An arginine on one of the target's helices lay where a loop and a helix of the binder came together, offering a long side chain for packing and a charged tip for hydrogen bonding. The target was a DUF2017 domain-containing protein from an Actinomycetes bacterium, possibly a single domain of it, and the starting design was a 71-residue minibinder. Every structure and every verdict on binding below came from computation, not experiment.

Target sequence: MSEPFRRVPEGISIDLPDPLRTWLAEQARAAATDAVQMEHPVHRRLLGPIDPSQDHDDPVTELQRQFGVEGSLGVLIETAHESLLSEVQAEEWIRALQLILAATAARLAITDEETLSRLSEENAEIVTTLQAGISLMIDALDA

Starting binder sequence: MKEYYEELIKELDELKEKLEKKSGNFKDKKKKLFNRMFSPPLIPNDEEDNKLYREVLRKLRFYFFEFLRKA

Folding the sequences together gives this model.
């Protein structure tokens, strides 16, 4: 896999193994489900109030933010197996990957350098792969 | 929201400079960095802010790969 995301005239081409695409869609679906459950750790990571000293945002802001999160994750879910994304879809993938990373961090209780350094090899690889994916998609979109 | 992303970029640039020079106390800034990386910055509502949002995320990846993964 020489270049998973590449700028082409029509948009951004995707060259990812099918198992990774399926896994990403599964993570996006799980994050969307967990984010709407106020008691879930994922909720605070994705939708916590803009001012962290507050208990919540106002209800309109909360709905707008929830709609944005669901929209971005939805685009990744719907296009997980596409070989070509429009620029708009690639923007949504960047947002979705960041949300998946945050949901993963919530599940793994990553809060500081110590908790990050104590991850198993498998979990550290997941985090690193998501971080790299975000960077590579940004590079492609900015090319 | 443009000002929000511009302030984040400024903070990240300042942190980068201090880390490269190994100067000053930046423990509080590193904690904010973790929160931004693993509790994402606000998603832009406006297409104008998309480039700024991407710049913030790119700088966060720089810090992860340069300073955090090696720990």
């Amino acid at each position: 896999m020489s270049e998973p995301f590449r700028r082409v005239p029509e948009g951004i081409s995707i060259d990812l193994p099918d198992p990774l695409r399926t896994w990403l869609a599964e993570q996006a679906r799980a994050a969307a489900t967990d984010a709407v459950q106020m008691e879930h750790p994922v909720h605070r990571r994705l939708l916590g109030p803009i001012d962290p000293s507050q208990d919540h945002d106002d209800p309109v802001t909360e709905l707008q933010r929830q709609f944005g999160v669901e929209g971005s994750l939805g685009v990744l879910i719907e296009t997980a197996h596409e070989s070509l994304l429009s620029e708009v879809q690639a923007e949504e993938w960047i947002r979705a990957l960041q949300l998946i990373l945050a949901a993963t961090a919530a599940r793994l209780a990553i809060t500081d350098e110590e908790t990050l350094s104590r991850l198993s090899e498998e979990n550290a690889e997941i985090v690193t792969t998501l971080q790299a994916g975000i960077s590579l998609m940004i590079d492609a979109l900015d090319a | 929201m443009k000002e929000y992303y511009e302030e984040l970029i400024k903070e990240l640039d300042e942190l980068k400079e201090k880390l490269e020079k190994k100067s000053g106390n930046f423990k509080d800034k590193k904690k904010k960095l973790f929160n931004r990386m693993f509790s994402p910055p606000l998603i832009p509502n406006d297409e104008e802010d998309n480039k700024l949002y991407r710049e913030v995320l790119r700088k966060l990846r720089f810090y992860f790969f340069e300073f955090l993964r090696k720990a």

That arginine was target R95. Each variant made one or more replacements in the binder and was compared with the parent sequence, the best design up to that point.

## Variant 1: L12→I and L42→E

With L12→I in helix 1 and L42→E in the loop, the modelled interaction got weaker. Position 12 had no lasting contact with the target either way. L42 had rested against target I50 and R65; glutamate formed a salt bridge with R65 but also approached the target's negative D57. Repulsion may have outweighed the new pairing, although the replacements were not separated.

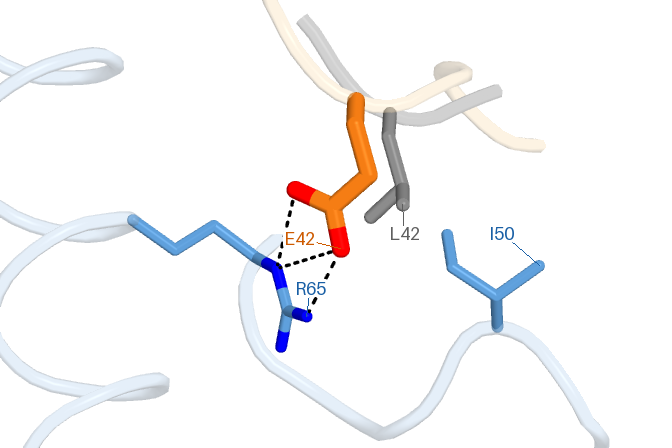
L42→E beside target I50 and R65, with the old side chain in gray, the new one in orange and target residues in blue. These views use one predicted model apiece and draw its polar contacts as dashes; a bond that most other predictions lack is treated as absent in the text.

## Variant 2: R54→L

The helix 3 replacement R54→L was predicted to be strongly deleterious. Arginine had formed salt bridges with target E91 and D142 while lying against I94, I138 and L141. Leucine retained only I94. This mixed patch appeared to need a long side chain, with a hydrocarbon stem for the nonpolar residues and a positive tip for the acids.

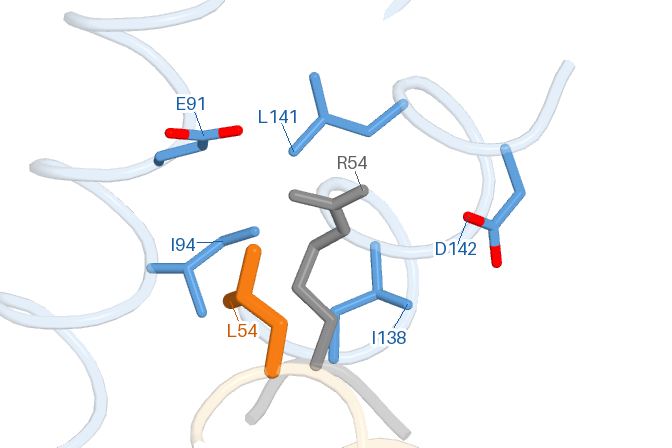
R54→L with target E91, I94, I138, L141 and D142.

## Variant 3: I43→E

In the loop, I43→E left the score about level. Glutamate still leaned on target R95 but gave up isoleucine's contact with V69, while binder N50 gained a hydrogen bond to target E91. Gains and losses may have cancelled, and isoleucine stayed.

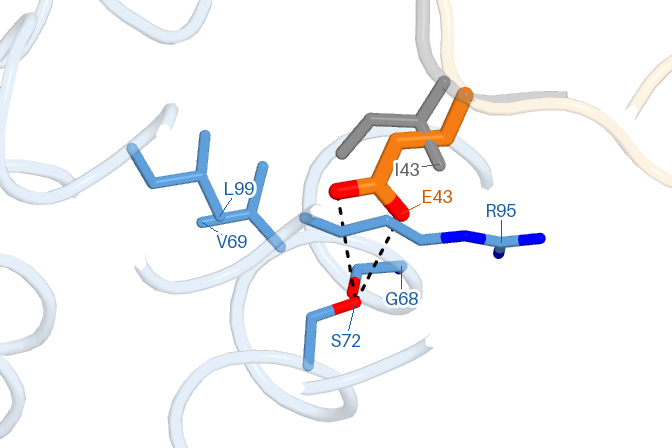
I43→E among target G68, V69, S72, R95 and L99.

## Variant 4: F38→Y and R54→K

Combining F38→Y in helix 2 with R54→K gave a variant that was inferior by the score. Tyrosine kept the backbone hydrogen bond to target R45 and the packing with A105, I110 and V127, but lost L101. Lysine preserved the salt bridges to target E91 and D142 without arginine's contacts to I94, I138 and L141. Poorer nonpolar packing at either position could have been responsible.

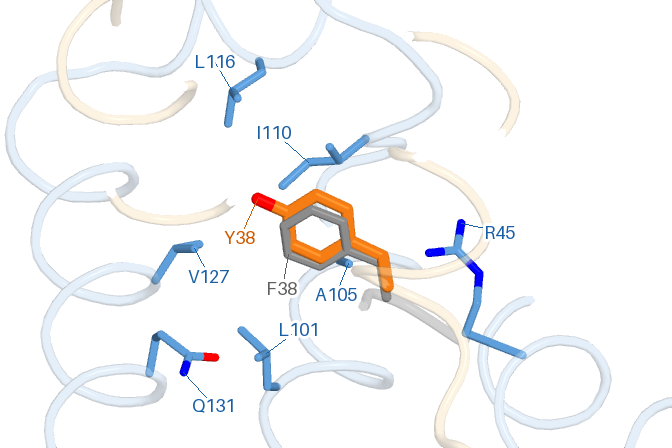
F38→Y with nearby target residues, including R45, L101, A105, I110 and V127.

## Variant 5: Y53→F

Removing a hydroxyl from helix 3 through Y53→F made the modelled interaction weaker. Both rings lay against target R95, and the tyrosine had shown no hydrogen bond to the target. Small packing shifts at binder R54 and L57 did not clearly explain the result.

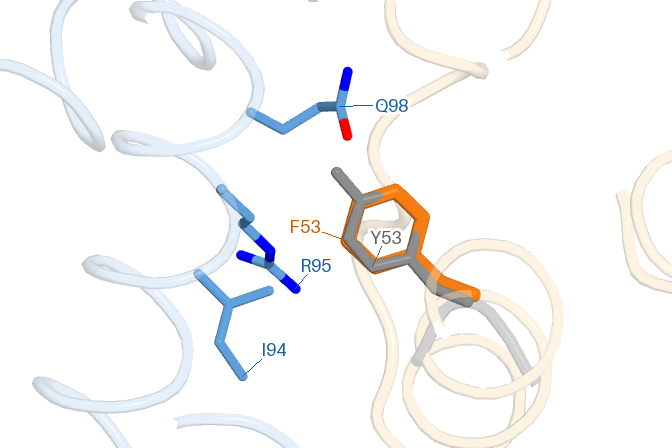
Y53→F near target I94, R95 and Q98.

## Variant 6: F64→H and L68→I

Together, F64→H and L68→I, late in helix 3, were predicted to be deleterious. Phenylalanine had covered target V127, T128 and Q131, whereas the smaller, more polar histidine reached only Q131. Position 68 switched from target E113 to L116, and binder M37 lost its backbone hydrogen bond to target Q98. Reduced coverage by the ring was a plausible cause, but neither replacement was tested alone.

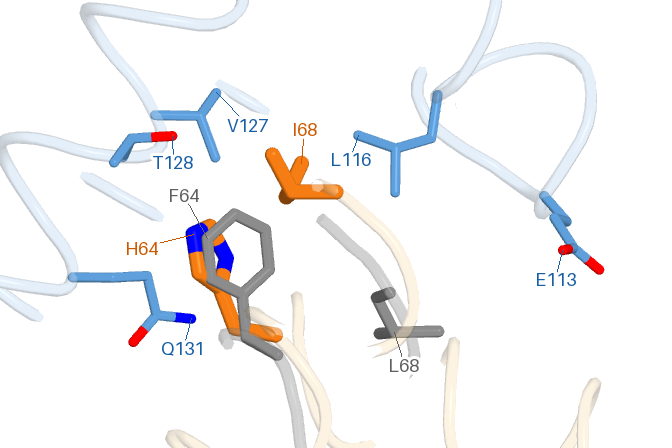
F64→H and L68→I with target E113, L116, V127, T128 and Q131.

## Variant 7: R61→A

Trimming a helix 3 side chain with R61→A was predicted to be neutral, and the parent sequence was retained. Arginine had hydrogen-bonded to target Q98 and Q131 and touched I134 and S135; alanine merely sat against Q131. Those hydrogen bonds may have been worth little overall, since polar groups must give up water to form them.

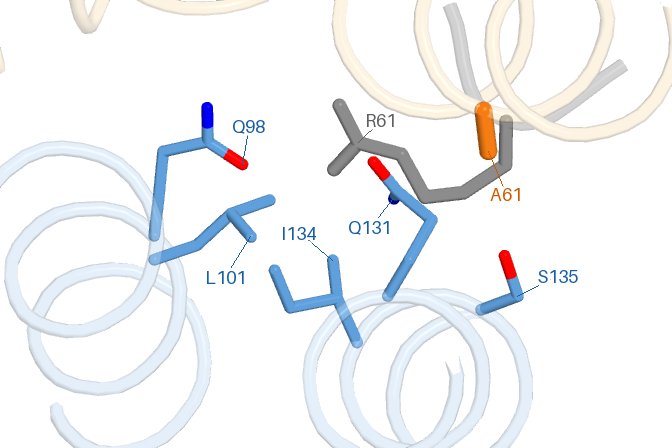
R61→A facing target Q98, L101, Q131, I134 and S135.

## Variant 8: F64→Y

Adding a hydroxyl through F64→Y made the modelled interaction stronger. The ring kept its packing with target V127, T128 and Q131 and gained a hydrogen bond to T128. Unlike histidine, tyrosine supplied a polar group without sacrificing coverage, which probably accounted for the gain. Y64 entered the parent sequence.

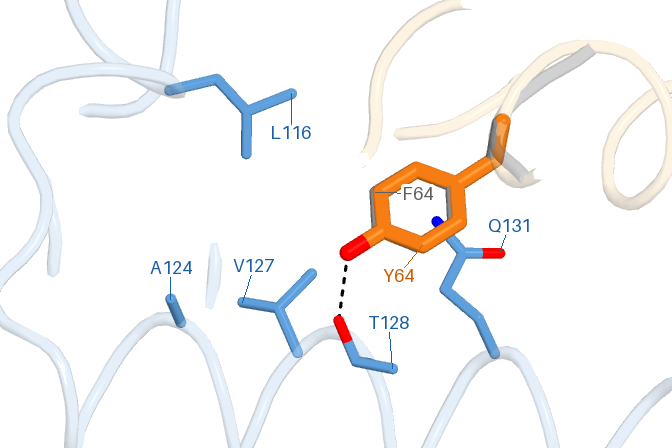
F64→Y with target L116, A124, V127, T128 and Q131.

## Variant 9: I43→E

On the parent sequence carrying Y64, I43→E was far inferior by the score. Isoleucine had rested on target R95; glutamate formed a salt bridge with it and a hydrogen bond to the backbone of target G68. However, binder P40 lost target Q98 and A102, and binder N50 lost its hydrogen bond to R95. The loop may have rearranged at a cost that the new polar contacts could not repay.

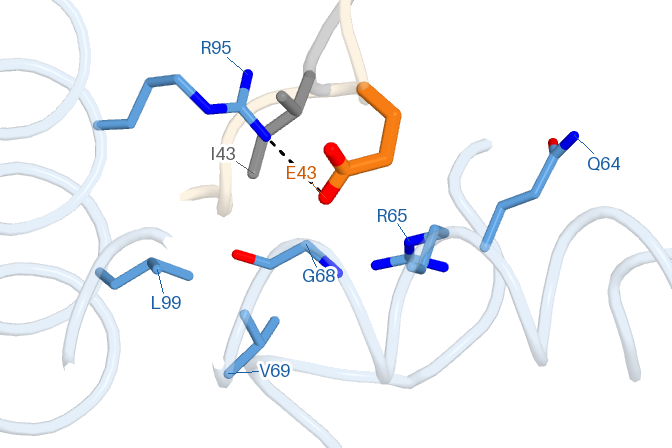
I43→E among target Q64, R65, G68, V69, R95 and L99.

## Variant 10: R58→K

The score hardly moved with R58→K in helix 3. Arginine had paired with target D139 and D142, while lysine paired with D139 and lay against I138. Added packing may have offset the missing salt bridge. The replacement was not carried forward.

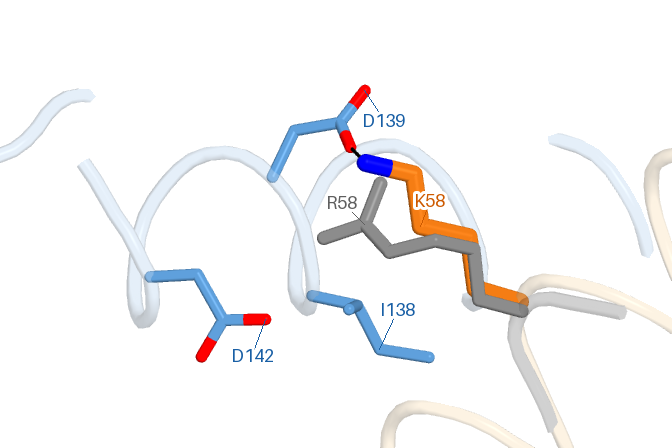
R58→K beside target I138, D139 and D142.

## Variant 11: S39→N and R58→K

When the loop replacement S39→N accompanied R58→K, the modelled interaction got weaker. Position 39 only grazed target R45 with either side chain, and lysine this time kept just the salt bridge to target D142. Binder M37 and R61 lost their hydrogen bonds to target Q98. Because R58→K alone had been neutral in this parent sequence, suspicion fell on S39→N or the combination.

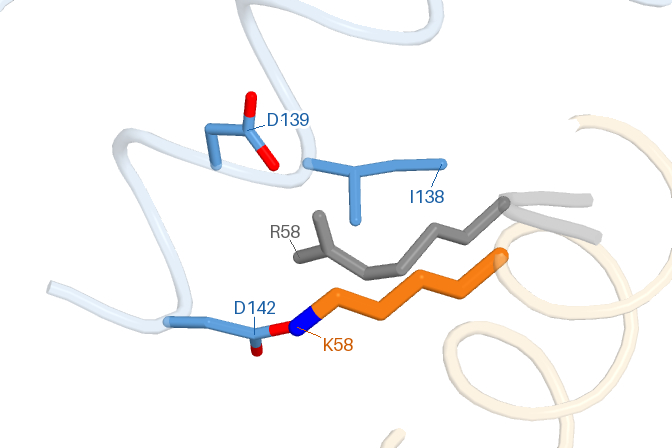
R58→K, from the paired replacements, with target I138, D139 and D142.

## Variant 12: F34→I

In helix 2, F34→I was predicted to be beneficial and joined the parent sequence. Phenylalanine had spread across target I110, T111, D112, E113 and L116, whereas isoleucine touched only D112 and E113. Elsewhere, binder P40 gained target L99 and binder L68 lost target E113. A smaller side chain may have let the binder settle better, though the contacts alone did not explain the gain.

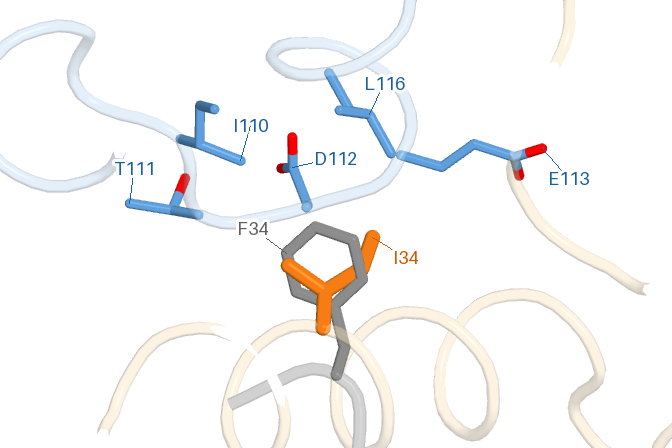
F34→I against target I110, T111, D112, E113 and L116.

## Variant 13: R61→V and R69→Y

The variant with R61→V and, near the binder's C-terminus, R69→Y was superior by the score, so both were kept. Valine touched only target Q131, giving up arginine's hydrogen bonds, and Y69 just brushed target T128, where R69 had packed. Binder I34 and Y64 both gained target L116, although Y64 lost V127 and its hydrogen bond to T128. Repacking around L116 might have helped, but the credit belonged to the pair.

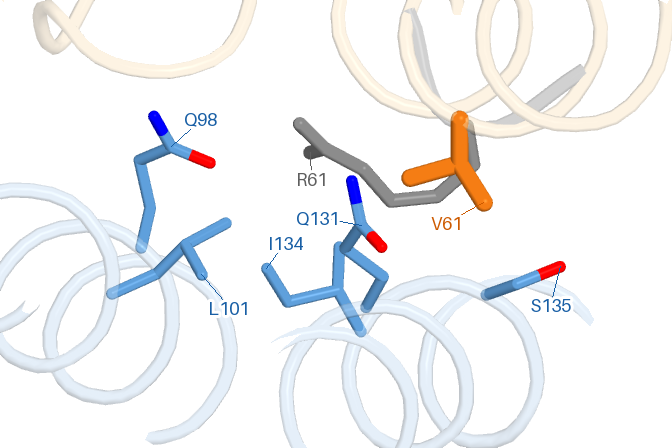
R61→V facing target Q98, L101, Q131, I134 and S135.

## Variant 14: S39→N and N50→K

Pairing S39→N with N50→K in helix 3 was predicted to be deleterious. N50 had touched target E91 and hydrogen-bonded to R95. Lysine made a salt bridge with E91 but put a positive charge beside R95, suggesting that a neutral amide better suited a spot between opposite charges. S39→N, again in only glancing contact with target R45, could also have contributed.

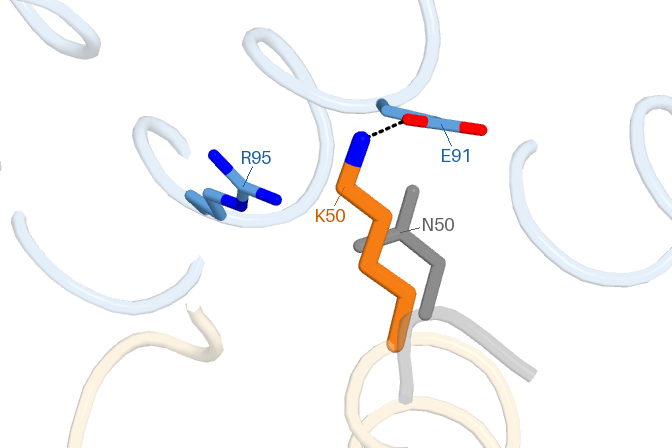
N50→K with target E91 and R95.

## Variant 15: R58→K

Tried on the updated parent sequence, R58→K was again predicted to be neutral. Lysine held the salt bridge to target D139, lost that to D142, and rested against S135 and I138. Either basic residue seemed adequate, and arginine remained.

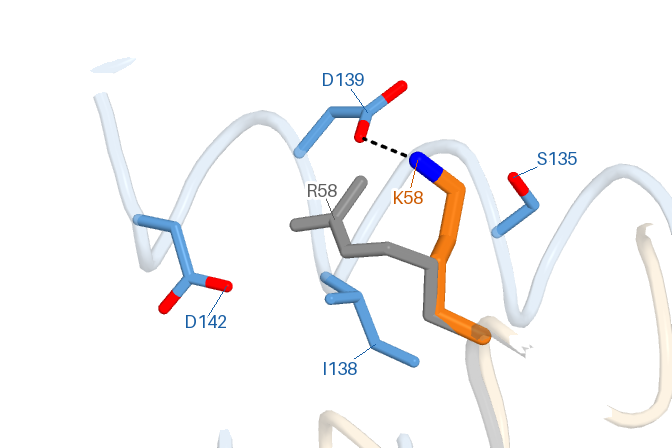
R58→K near target S135, I138, D139 and D142.

## Variant 16: I43→E

With I34, V61 and Y69 now in the binder, I43→E left the modelled interaction essentially unchanged and was not adopted. The side chain stayed against target R95 and exchanged V69 for contact with G68 and a hydrogen bond to S72. Glutamate found different partners in each parent sequence, so its effect probably depended on how the surrounding loop settled.

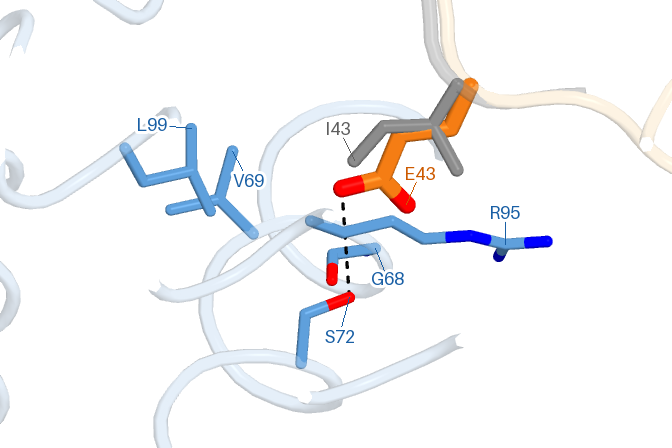
I43→E with target G68, V69, S72, R95 and L99.

## Variant 17: P41→I

The loop variant P41→I proved inferior by the score. Proline had only skimmed target Q98, and isoleucine made similarly faint contact with Q98 and I50. Nearby, binder F38 lost its backbone hydrogen bond to target R45, and binder P40 lost target A102. Proline restricts the backbone, so its value may have lain in positioning its neighbours.

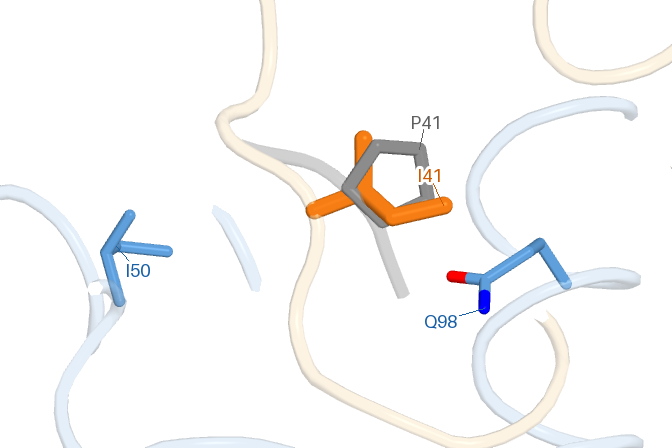
P41→I near target I50 and Q98.

## Variant 18: F38→L and R54→W

With F38→L and R54→W, the modelled interaction got much weaker. The binder could not be placed reliably, so no new contacts could be read. The pair removed both the ring that had nestled among target L101, A105, I110 and V127 and the charge that had engaged target E91 and D142. Either loss, or tryptophan's bulk, might have disrupted the fit.

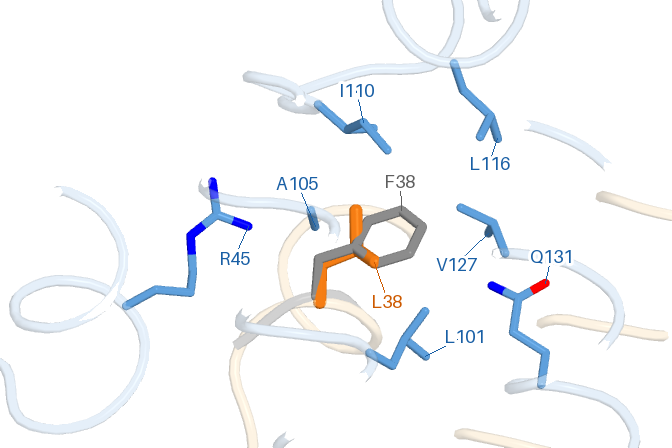
F38→L with nearby target residues, including R45, L101, A105, I110 and V127.

## Variant 19: E47→D

Shortening an acid early in helix 3 with E47→D was predicted to be neutral. Neither side chain made a persistent contact with the target, which fitted the lack of effect. The parent sequence stood.

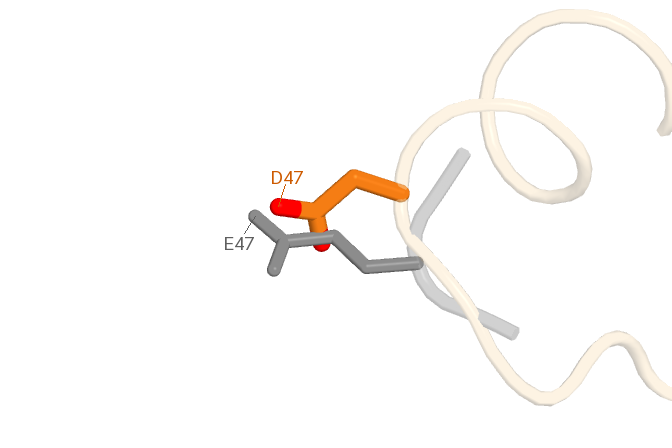
E47→D, with no target residue close enough to be drawn.

## The resulting design

The best design overall was variant 13, carrying F34→I, R61→V, F64→Y and R69→Y. It was far superior to the start by the score, and its interface was predicted with confidence.

Final binder sequence: MKEYYEELIKELDELKEKLEKKSGNFKDKKKKLINRMFSPPLIPNDEEDNKLYREVLRKLVFYYFEFLYKA

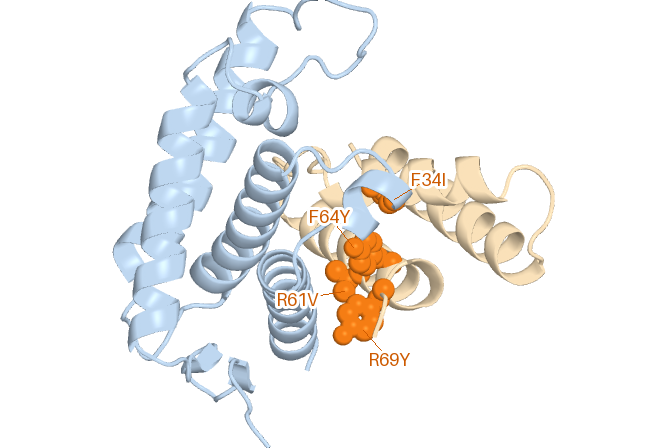
The whole final complex, with the target in pale blue, the binder in pale orange and side chains that differ from the start as orange spheres.

## What this target wanted from a binder

The predictions favored arginine at binder position 54, where it joined salt bridges to target E91 and D142 with nonpolar packing. Every variant lacking it fared worse, though only leucine was tested alone. Binder F38 occupied the hydrophobic patch around target L101 and A105, but was only replaced alongside R54, leaving its own importance an inference. At binder position 58, arginine or lysine served about equally opposite the target's aspartates.

Around target R95, the predictions favored retaining binder Y53 and, less certainly, an uncharged N50. They also favored the proline-rich, nonpolar binder loop from P40 to P44. Replacing P41 was unfavorable, and glutamate at 43 ranged from neutral to strongly deleterious. Asparagine at 39, glutamate at 42 and lysine at 50 also looked best avoided, although each appeared only in paired replacements.

The predicted gains came from isoleucine in place of phenylalanine at binder position 34, tyrosine at 64, and valine at 61 together with tyrosine at 69. Position 61 did not need a long polar side chain, and at both 34 and 61 the favored design used a smaller residue that touched less of the target.